# A nanobody against a kinase-like domain from Glomeraceae

The target is a kinase-like domain-containing protein from the fungal family Glomeraceae, and the sequence here may be just one domain of it. Its site is formed by loops, parts of helices and a bit of strand, with a mix of charged, polar and hydrophobic side chains. The binder is a 113-residue nanobody (VHH).

Target sequence: MHRRLDFCSRIIRILGISFDEITKEYLFIMQYADGGDLRNYLKHHFSELTWEDHKIQLAYQVTEGIKYLHGENILHRDLHSKNVVIHKGEAKIIDLGIAKSTETETNLHSSVLGMIPYIDPKLLENCFYKYDKRSDIYSLGVLMWELSSGVPPFNNNDVKLLAIHLINGQREVPIPNTPEEYLKLYQSCWNREPAVRPSIEKVFNKLEKMLNIPTNTNDDNNDDYDDDDDDDDDDAINESLSDEEADPTINDLVLS

Starting nanobody: EVQLVESGGGVVQPGGSLRLSCVASRINARIRSIAWYRQTPGNQRDWLATIYFRGKTEYADSVKGRFTVSRDNAKNTVYLQMNSLRPEDTALYYCRDTVHGYWGQGTLVTVSS

In silico complex, binder last:
Amino acid sequence: MHRRLDFCSRIIRILGISFDEITKEYLFIMQYADGGDLRNYLKHHFSELTWEDHKIQLAYQVTEGIKYLHGENILHRDLHSKNVVIHKGEAKIIDLGIAKSTETETNLHSSVLGMIPYIDPKLLENCFYKYDKRSDIYSLGVLMWELSSGVPPFNNNDVKLLAIHLINGQREVPIPNTPEEYLKLYQSCWNREPAVRPSIEKVFNKLEKMLNIPTNTNDDNNDDYDDDDDDDDDDAINESLSDEEADPTINDLVLS
Amino acid sequence: EVQLVESGGGVVQPGGSLRLSCVASRINARIRSIAWYRQTPGNQRDWLATIYFRGKTEYADSVKGRFTVSRDNAKNTVYLQMNSLRPEDTALYYCRDTVHGYWGQGTLVTVSS
């Protein structure tokens, strides 16, 4: 049973901020994660990771964290591999609520140039574009590619022109042997047009299906539970999750 | 939702052995990566071991060499074999589905003379 009451195991909260006088840096205090952040975890462990045991499961766990936030009408706004941590092989996303309320550089996508690959192209094109749940979905798509590759997106440093290329539709190239359904899913997430991007619920359900390999010849194999498209995902009108409504009034209650 | 059920706990003398089992309650729900944890009163749950669907295993230093995790995918079951048990191994033992984050109810192991 998943407890709604703040105990989402896929979210880690910032407990406080401290200052290291030796390095002159502010440090976030949070729960210990023995694998560090996902960026470094991939750097050191990628050769040991497989699709069946690790990569899809990590994507699922990150997605579960975002699903929790979106179900509470909270936008992450800064999803990237340094804001995901690994503990005992399980992923958690970092909740930046405290950092945002202190005016950190994470308020606008003006942070480090290395984070540009995760930013919704609509925001790269127009900084007054309203950030919504679909902007988080874009970042998730880039993260899913990063899980497939083990390296940061656009690692080879065309940084000054990268935003323009992303706005014009440039995306990272699929990695060989990426499972086809995983590939199609992350490509839909990073579509330039937010209306085409899936809801977090659809992403979650598709990843869960990838994890639930049928064990046997259970008759009636569950194709109908493949949603037979009746859920049509979050694009279904009855999904009036209002989250899709770039309707600014409803989707702003969390933060802005 | 898949529910996990641990079993095999009980009372054993120091130096003895027990084998715990972790099963999913739903027919045809395939369990994948499973971790074993234990908890003593007043403390957080301590990670002991993880087994992945394809059989790779990892162990905490505190139990390496004494505990062995294994799986029988045909029975959809994960086991924790505990040997050379000590009084400090007395705890409530849990399995966790590390993919979905589900916990079992726990099974009590008591090591005492």
């Amino acid at each position: 049973m998943h407890r709604r009451l703040d105990f989402c195991s896929r979210i880690i909260r910032i407990l406080g901020i401290s200052f290291d006088e030796i390095t002159k840096e502010y440090l976030f205090i949070m729960q210990y994660a023995d694998g560090g952040d996902l960026r470094n975890y991939l750097k050191h462990h990628f050769s040991e990771l497989t699709w069946e045991d690790h990569k899809i499961q990590l994507a699922y766990q990150v997605t579960e964290g975002i699903k929790y936030l979106h179900g509470e009408n909270i936008l992450h706004r800064d999803l990237h591999s340094k804001n995901v941590v690994i503990h005992k092989g399980e992923a958690k996303i970092i909740d930046l609520g405290i950092a945002k309320s202190t005016e950190t550089e994470t308020n606008l996508h003006s942070s480090v140039l290395g984070m540009i690959p995760y930013i919704d192209p609509k925001l790269l094109e127009n900084c007054f574009y309203k950030y919504d749940k679909r902007s988080d979905i874009y970042s998730l798509g880039v993260l899913m590619w990063e899980l497939s590759s083990g390296v940061p997106p656009f690692n080879n440093n065309d940084v000054k022109l990268l935003a323009i290329h992303l706005i014009n539709g440039q995306r990272e190239v699929p990695i060989p042997n990426t499972p086809e359904e995983y590939l199609k899913l992350y490509q839909s997430c990073w579509n330039r047009e937010p209306a085409v991007r899936p809801s977090i619920e659809k992403v979650f359900n598709k990843l869960e299906k990838m994890l639930n390999i049928p064990t046997n010849t259970n008759d009636d194999n569950n194709d109908d539970y493949d949603d037979d498209d009746d859920d049509d995902d979050d694009d279904a009108i009855n999904e009036s999750l209002s989250d899709e409504e770039a309707d600014p009034t409803i989707n702003d209650l969390v933060l802005s | 939702e898949v529910q996990l059920v641990e079993s095999g706990g009980g009372v054993v003398q120091p130096g003895g052995s027990l084998r715990l089992s972790c099963v999913a309650s739903r027919i045809n729900a395939r369990i994948r990566s499973i971790a074993w944890y234990r908890q003593t009163p007043g403390n957080q749950r301590d990670w002991l071991a993880t087994i992945y669907f394809r059989g790779k295993t990892e162990y905490a230093d505190s139990v390496k060499g004494r505990f062995t995790v294994s799986r029988d995918n045909a029975k959809n079951t994960v086991y924790l074999q505990m040997n050379s048990l000590r009084p400090e191994d007395t705890a409530l033992y849990y399995c966790r589905d590390t993919v979905h984050g589900y916990w079992g109810q726990g099974t009590l192991v008591t090591v005492s003379s």

The effect of each substitution is inferred from a computer model of the complex, so both structures and outcomes are predictions, not measurements. Numbering runs sequentially along each chain and follows no antibody scheme. Each design is compared with the parent sequence, meaning the best one found up to that point.

## CDR3 and CDR2 at the target's helix and acidic loop

Q: What does His100Glu, in the binder's CDR3, do to the complex?

A: It is computed to be strongly unfavorable. His100 packs on the target's Tyr60, which lies in a helix, but with glutamate the model cannot place the binder reliably. Histidine offers a flat ring to the tyrosine, and a flexible, negatively charged side chain is probably a poor substitute.

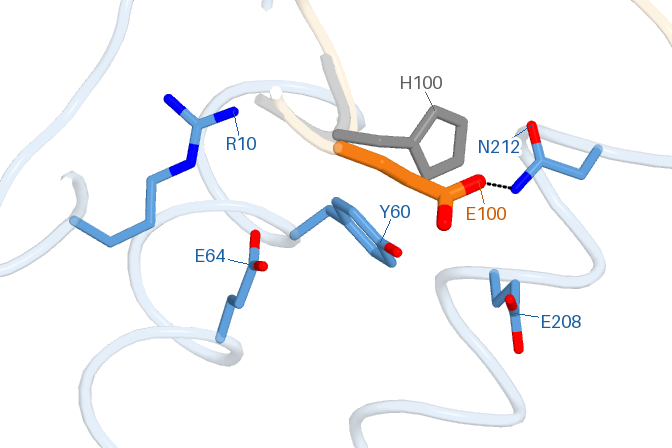
His100Glu with target Arg10, Tyr60, Glu64, Glu208 and Asn212; in the close-ups the old side chain is gray, the new one orange and the target's residues blue. Each close-up shows one of several predicted models, with close polar atoms joined by dashes; the text goes by what most predictions agree on, which may be fewer bonds.

Q: How does Arg54Trp, in CDR2, fare?

A: This substitution is computed to be highly unfavorable. Arg54 lies against the target's acidic loop residues Glu52 and Asp53, forming a salt bridge with the former and a hydrogen bond from its own backbone to the latter. The tryptophan design has no dependable pose. A bulky, mostly nonpolar ring seems ill suited to these carboxylates.

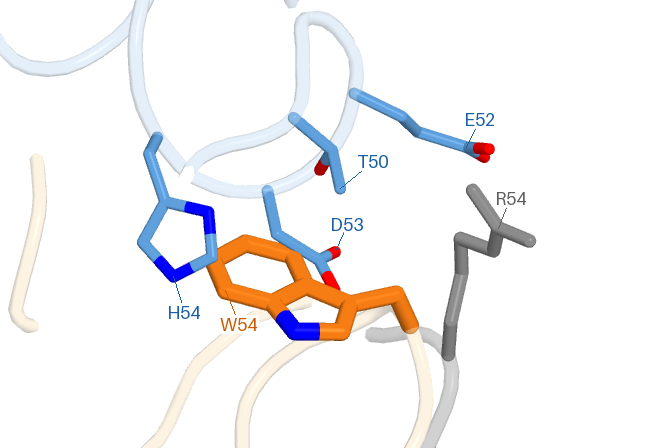
Arg54Trp overlaid on the parent's pose, with target Thr50, Glu52, Asp53 and His54.

Q: And a smaller side chain at the same position, Arg54Val?

A: Valine, too, is computed to be very unfavorable. No trustworthy arrangement replaces arginine's contacts with the target's Glu52 and Asp53. Bulk alone therefore seems not to be the problem: valine has no polar group to offer the acidic pair.

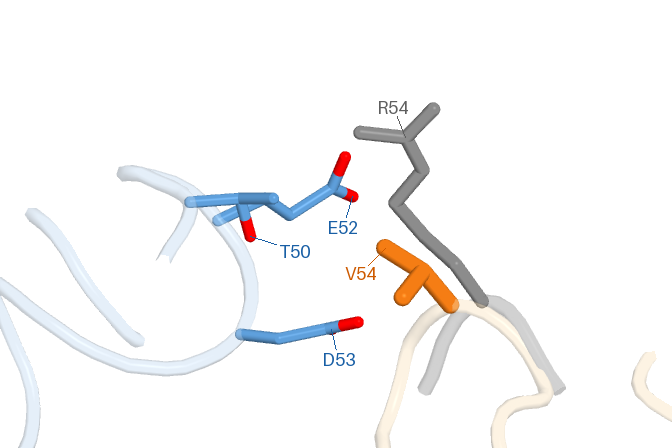
Arg54Val overlaid on the parent's pose, with target Thr50, Glu52 and Asp53.

## Around the target's Leu211 and Glu52 loops

Q: What follows from Arg30Gln in CDR1?

A: The change is computed to be favorable, and this design becomes the parent sequence. Arg30 only grazes the target's Ile213 and Thr215, whereas glutamine packs against Thr215. The arginine has no salt bridge to lose, and a shorter, neutral, polar side chain may settle more easily on this uncharged stretch of loop.

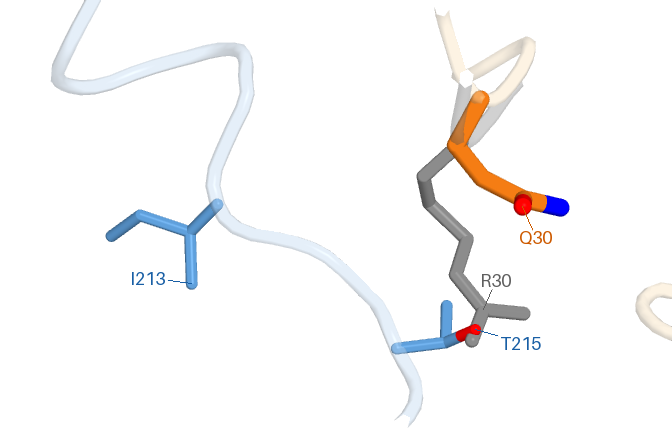
Arg30Gln with target Ile213 and Thr215.

Q: What is the effect of Tyr52Asn in CDR2?

A: It is computed to be sharply unfavorable. The binder's Tyr52 rests on the target's Asp53 and His54, and with asparagine the binder's placement becomes uncertain. A small amide presumably cannot cover the surface that the aromatic ring does.

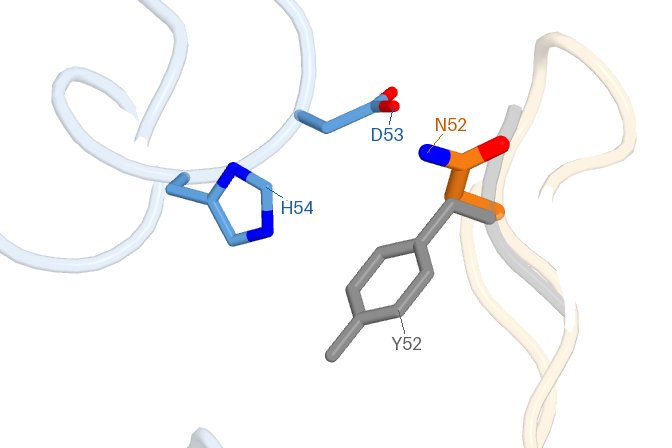
Tyr52Asn overlaid on the parent's pose, with target Asp53 and His54.

Q: How does the design with Arg32Asn, in CDR1, compare?

A: By a wide margin, it is computed to be unfavorable. Arg32 hydrogen-bonds to the backbone of the target's Glu52 and Leu211 and also packs on Leu211, linking segments far apart in sequence. Asparagine yields no reliable pose. Although it can donate hydrogen bonds, it probably lacks the reach to span these segments.

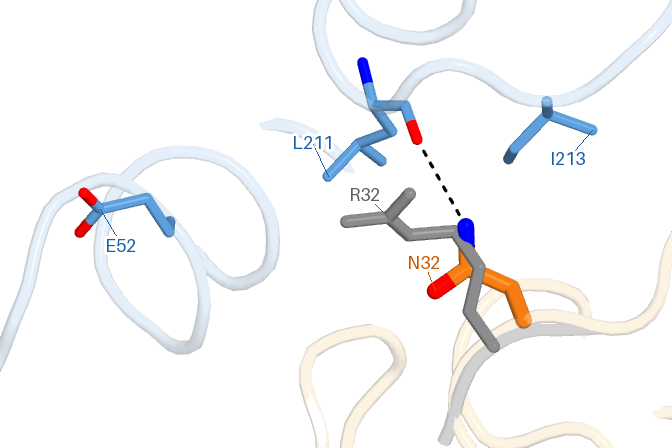
Arg32Asn with target Glu52, Leu211 and Ile213.

Q: What happens with His100Thr in CDR3?

A: Threonine is computed to be strongly unfavorable. The pose shifts, and residue 100 packs on the target's Ile213 in place of Tyr60. The backbone of the binder's Thr98 also loses a hydrogen bond to the target's Arg10. Taken with the glutamate result, this suggests that the histidine ring on Tyr60 helps hold CDR3 in position.

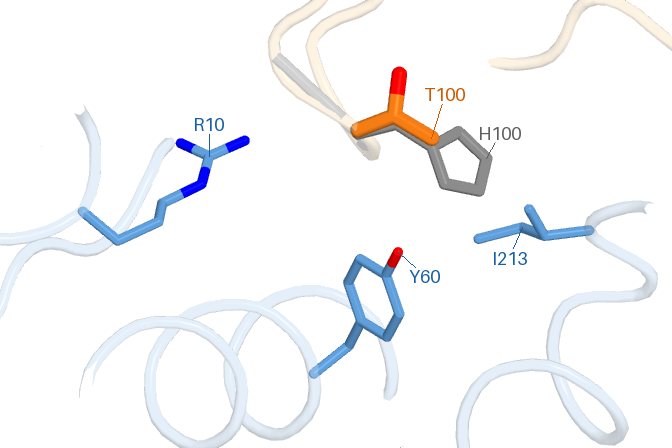
His100Thr, with the parent binder overlaid on the new pose, and target Arg10, Tyr60 and Ile213.

Q: Back in CDR2, what comes of Arg54Ser?

A: This design is computed to be favorable and takes over as the parent sequence, keeping Gln30. Arginine's packing and its salt bridge with the target's Glu52 give way to hydrogen bonds with Asp53, made by both the serine's hydroxyl and its backbone. The pose shifts, and the binder's Phe53 gains packing on Glu52.

A positive charge is thus not required here. What arginine and serine appear to share, and what valine and tryptophan lack, is a polar group well placed to meet a carboxylate.

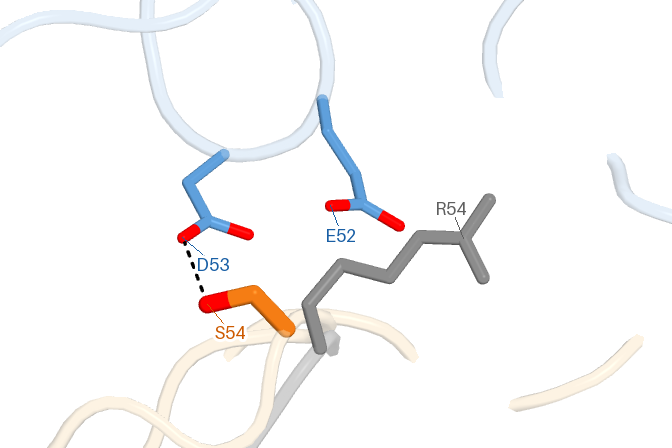
Arg54Ser with target Glu52 and Asp53.

Q: What about Ser54Pro at that position?

A: Proline is computed to be highly unfavorable. Serine's hydrogen bonds to the target's Asp53 give way to a complex too uncertain to interpret. Proline has neither a hydroxyl nor a backbone NH to donate, and it restricts the loop's shape, so any of these could contribute.

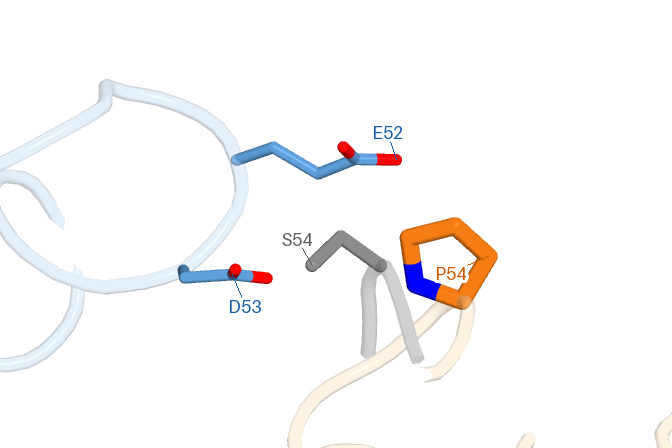
Ser54Pro overlaid on the parent's pose, with target Glu52 and Asp53.

## Near the target's Gln57 and Glu90

Q: How does Thr98Glu in CDR3 turn out?

A: The substitution is computed to be very unfavorable. In the parent sequence, Thr98 hydrogen-bonds through its backbone to the target's Arg10 and Gln61 and packs on Glu90. The glutamate design finds no convincing pose. A likely reason is that it brings a longer, negative side chain next to Glu90, inviting both crowding and repulsion.

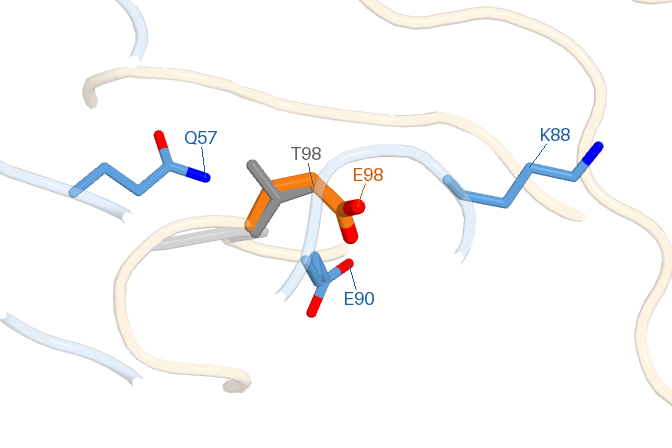
Thr98Glu overlaid on the parent's pose, with target Gln57, Lys88 and Glu90.

Q: What does Ser33Tyr in CDR1 bring?

A: It is computed to be strongly unfavorable. Ser33 makes a hydrogen bond to the target's Gln57, while with tyrosine the model settles on no reliable binding mode. The space beside this helix may be too tight for an aromatic ring, even one that keeps a hydroxyl.

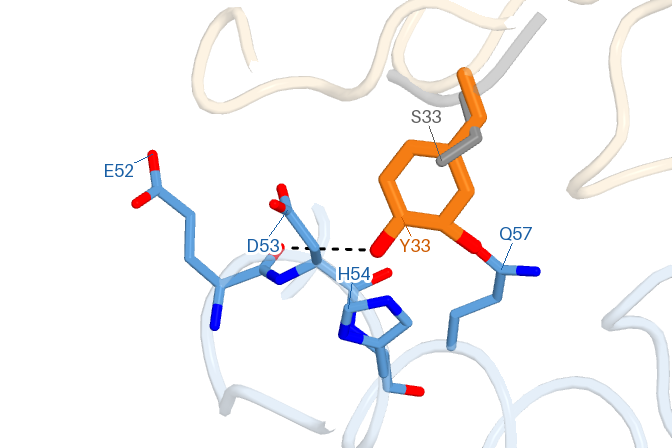
Ser33Tyr with target Glu52, Asp53, His54 and Gln57.

## CDR1 and CDR2 across the target's loops

Q: What is the result of Asn28Ala in CDR1?

A: The change is computed to be about neutral, and the parent sequence keeps Asn28. Asparagine only brushes the target's Pro214 and Thr215, while the alanine design shows hydrogen bonds from its backbone to Thr215. Such bonds need no particular side chain, which may be why the swap matters so little.

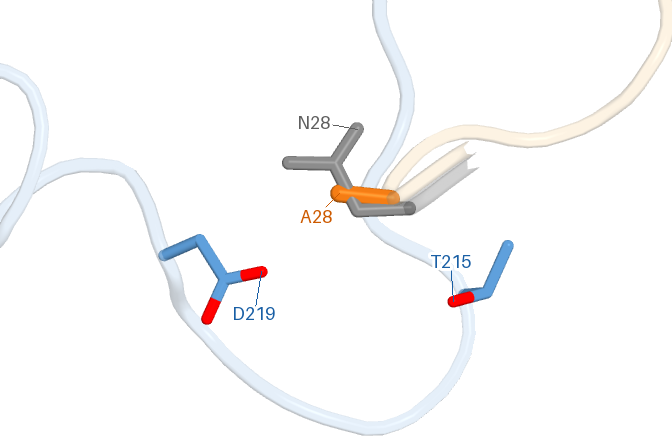
Asn28Ala with target Thr215 and Asp219.

Q: How does Tyr52Ile in CDR2 perform?

A: Isoleucine is computed to be deeply unfavorable. Tyrosine's packing on the target's Asp53 and His54 is removed, and no credible pose emerges. Since a hydrophobic branched chain fares poorly, as the small polar asparagine does, the broad aromatic ring is probably what suits this spot.

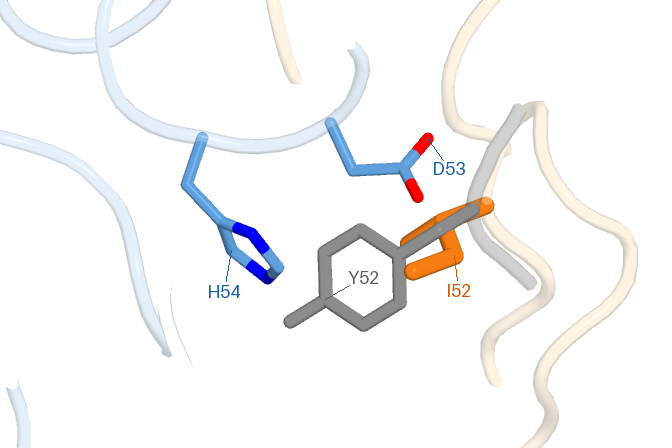
Tyr52Ile with target Asp53 and His54.

Q: And its neighbor, with Phe53Leu?

A: Leucine is computed to be favorable, so it joins Gln30 and Ser54 in a new parent sequence. Phe53 packs on the target's Glu52 and Ile213, and its backbone hydrogen-bonds to Asp53. Leucine keeps the Glu52 packing and the hydrogen bond but no longer packs on Ile213. These contacts do not explain the gain, though they suggest that this position needs no ring.

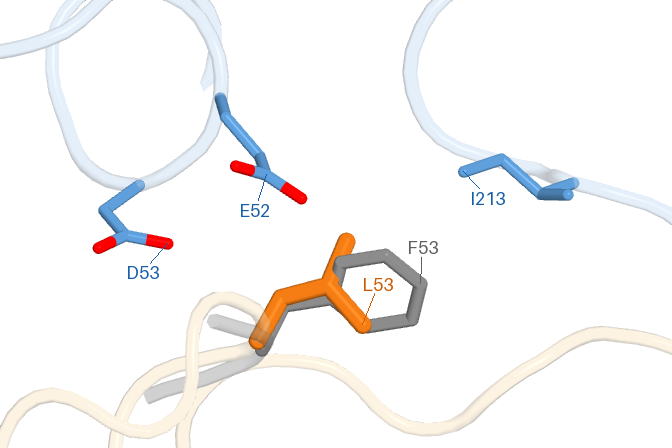
Phe53Leu with target Glu52, Asp53 and Ile213.

Q: Where does Arg32Leu in CDR1 lead?

A: The outcome is computed to be strongly unfavorable. Leucine cannot make arginine's hydrogen bonds to the backbone of the target's Glu52 and Leu211, and it hardly reaches Leu211 at all. Elsewhere, the binder's Gln30 loses a backbone-to-backbone hydrogen bond with Ile213, and its Leu53 loses the backbone bond to Asp53. Together with the asparagine result, this points to arginine's length and hydrogen-bonding tip as a support for both CDR1 and CDR2.

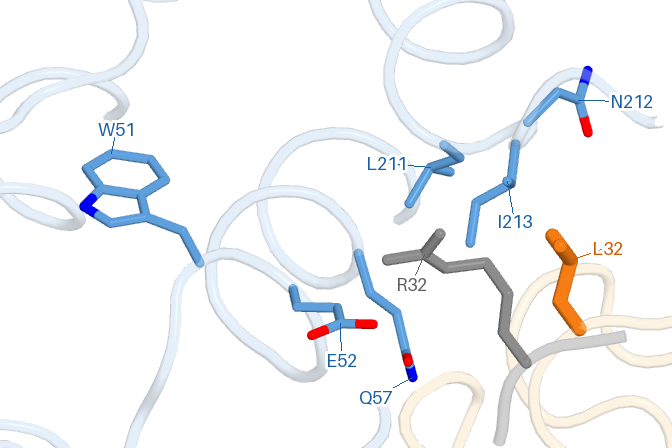
Arg32Leu with target Trp51, Glu52, Gln57, Leu211, Asn212 and Ile213.

Q: What does Tyr52Asn do now that Leu53 and Ser54 sit beside it?

A: Once again it is computed to be highly unfavorable. Without the tyrosine lying on the target's Asp53 and His54, the binder has no well-defined position. The apparent need for the ring persists despite the changes to its neighbors.

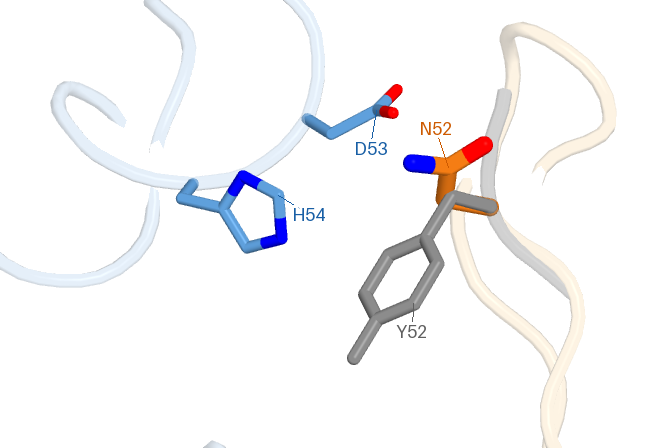
Tyr52Asn overlaid on the parent's pose, with target Asp53 and His54.

Q: How does Ser33Met in CDR1 compare with the parent sequence?

A: Methionine is computed to be unfavorable, though by less than tyrosine is against its own parent. Ser33 now makes only light contact with the target's Gln57. Methionine packs on Gln57 and Gly89, but the backbone hydrogen bond between the binder's Gln30 and the target's Ile213 is lost. A larger side chain here may nudge CDR1 out of place, so added contact need not mean a better design.

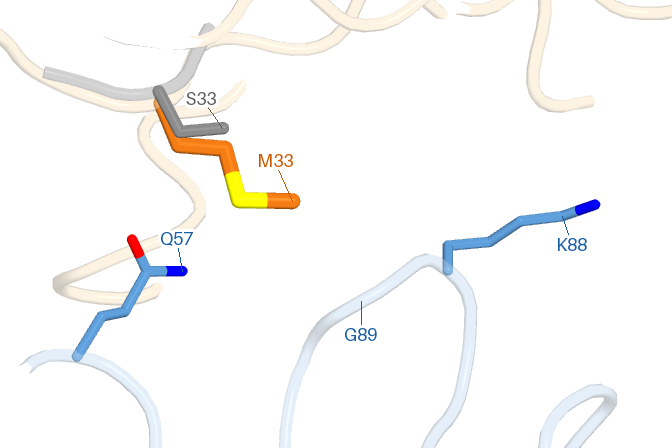
Ser33Met with target Gln57, Lys88 and Gly89.

## The interface as a whole

The best design carries Arg30Gln, Phe53Leu and Arg54Ser. It is computed to be far more favorable than the starting nanobody, and its interface is predicted with confidence.

Final nanobody: EVQLVESGGGVVQPGGSLRLSCVASRINAQIRSIAWYRQTPGNQRDWLATIYLSGKTEYADSVKGRFTVSRDNAKNTVYLQMNSLRPEDTALYYCRDTVHGYWGQGTLVTVSS

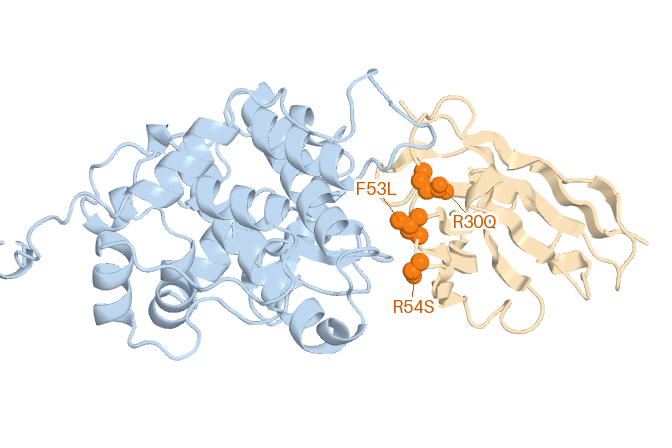
The whole final complex, with the target pale blue, the binder pale orange and the side chains that differ from the start as orange spheres.

At the target's loop from Glu52 to His54, the predictions favor an aromatic tyrosine at binder position 52, leucine over phenylalanine at 53, and a small hydrogen-bond donor, serine, at 54. In CDR1 they favor the long reach of Arg32 to the backbone of the target's Glu52 and Leu211, a neutral glutamine at 30 and a small serine at 33. Position 28 accepts asparagine or alanine, and in the final model Asn28 makes backbone bonds to Thr215 just as alanine does.

In CDR3 the predictions favor the His100 ring on the target's Tyr60 and the compact, uncharged Thr98 beside Glu90. Other binder residues contribute contacts but are untested: Ala29 packs on the target's Asn212, framework Trp47 on Lys88, and Val99 on Gln57 and Tyr60, while Arg96 forms a salt bridge with Glu90 despite lying near the like-charged Arg10.

The changes to avoid, on these predictions, are glutamate at 98 or 100, loss of the ring at 52 or 100, a shorter side chain at 32, added bulk at 33, and a hydrophobic residue or proline at 54.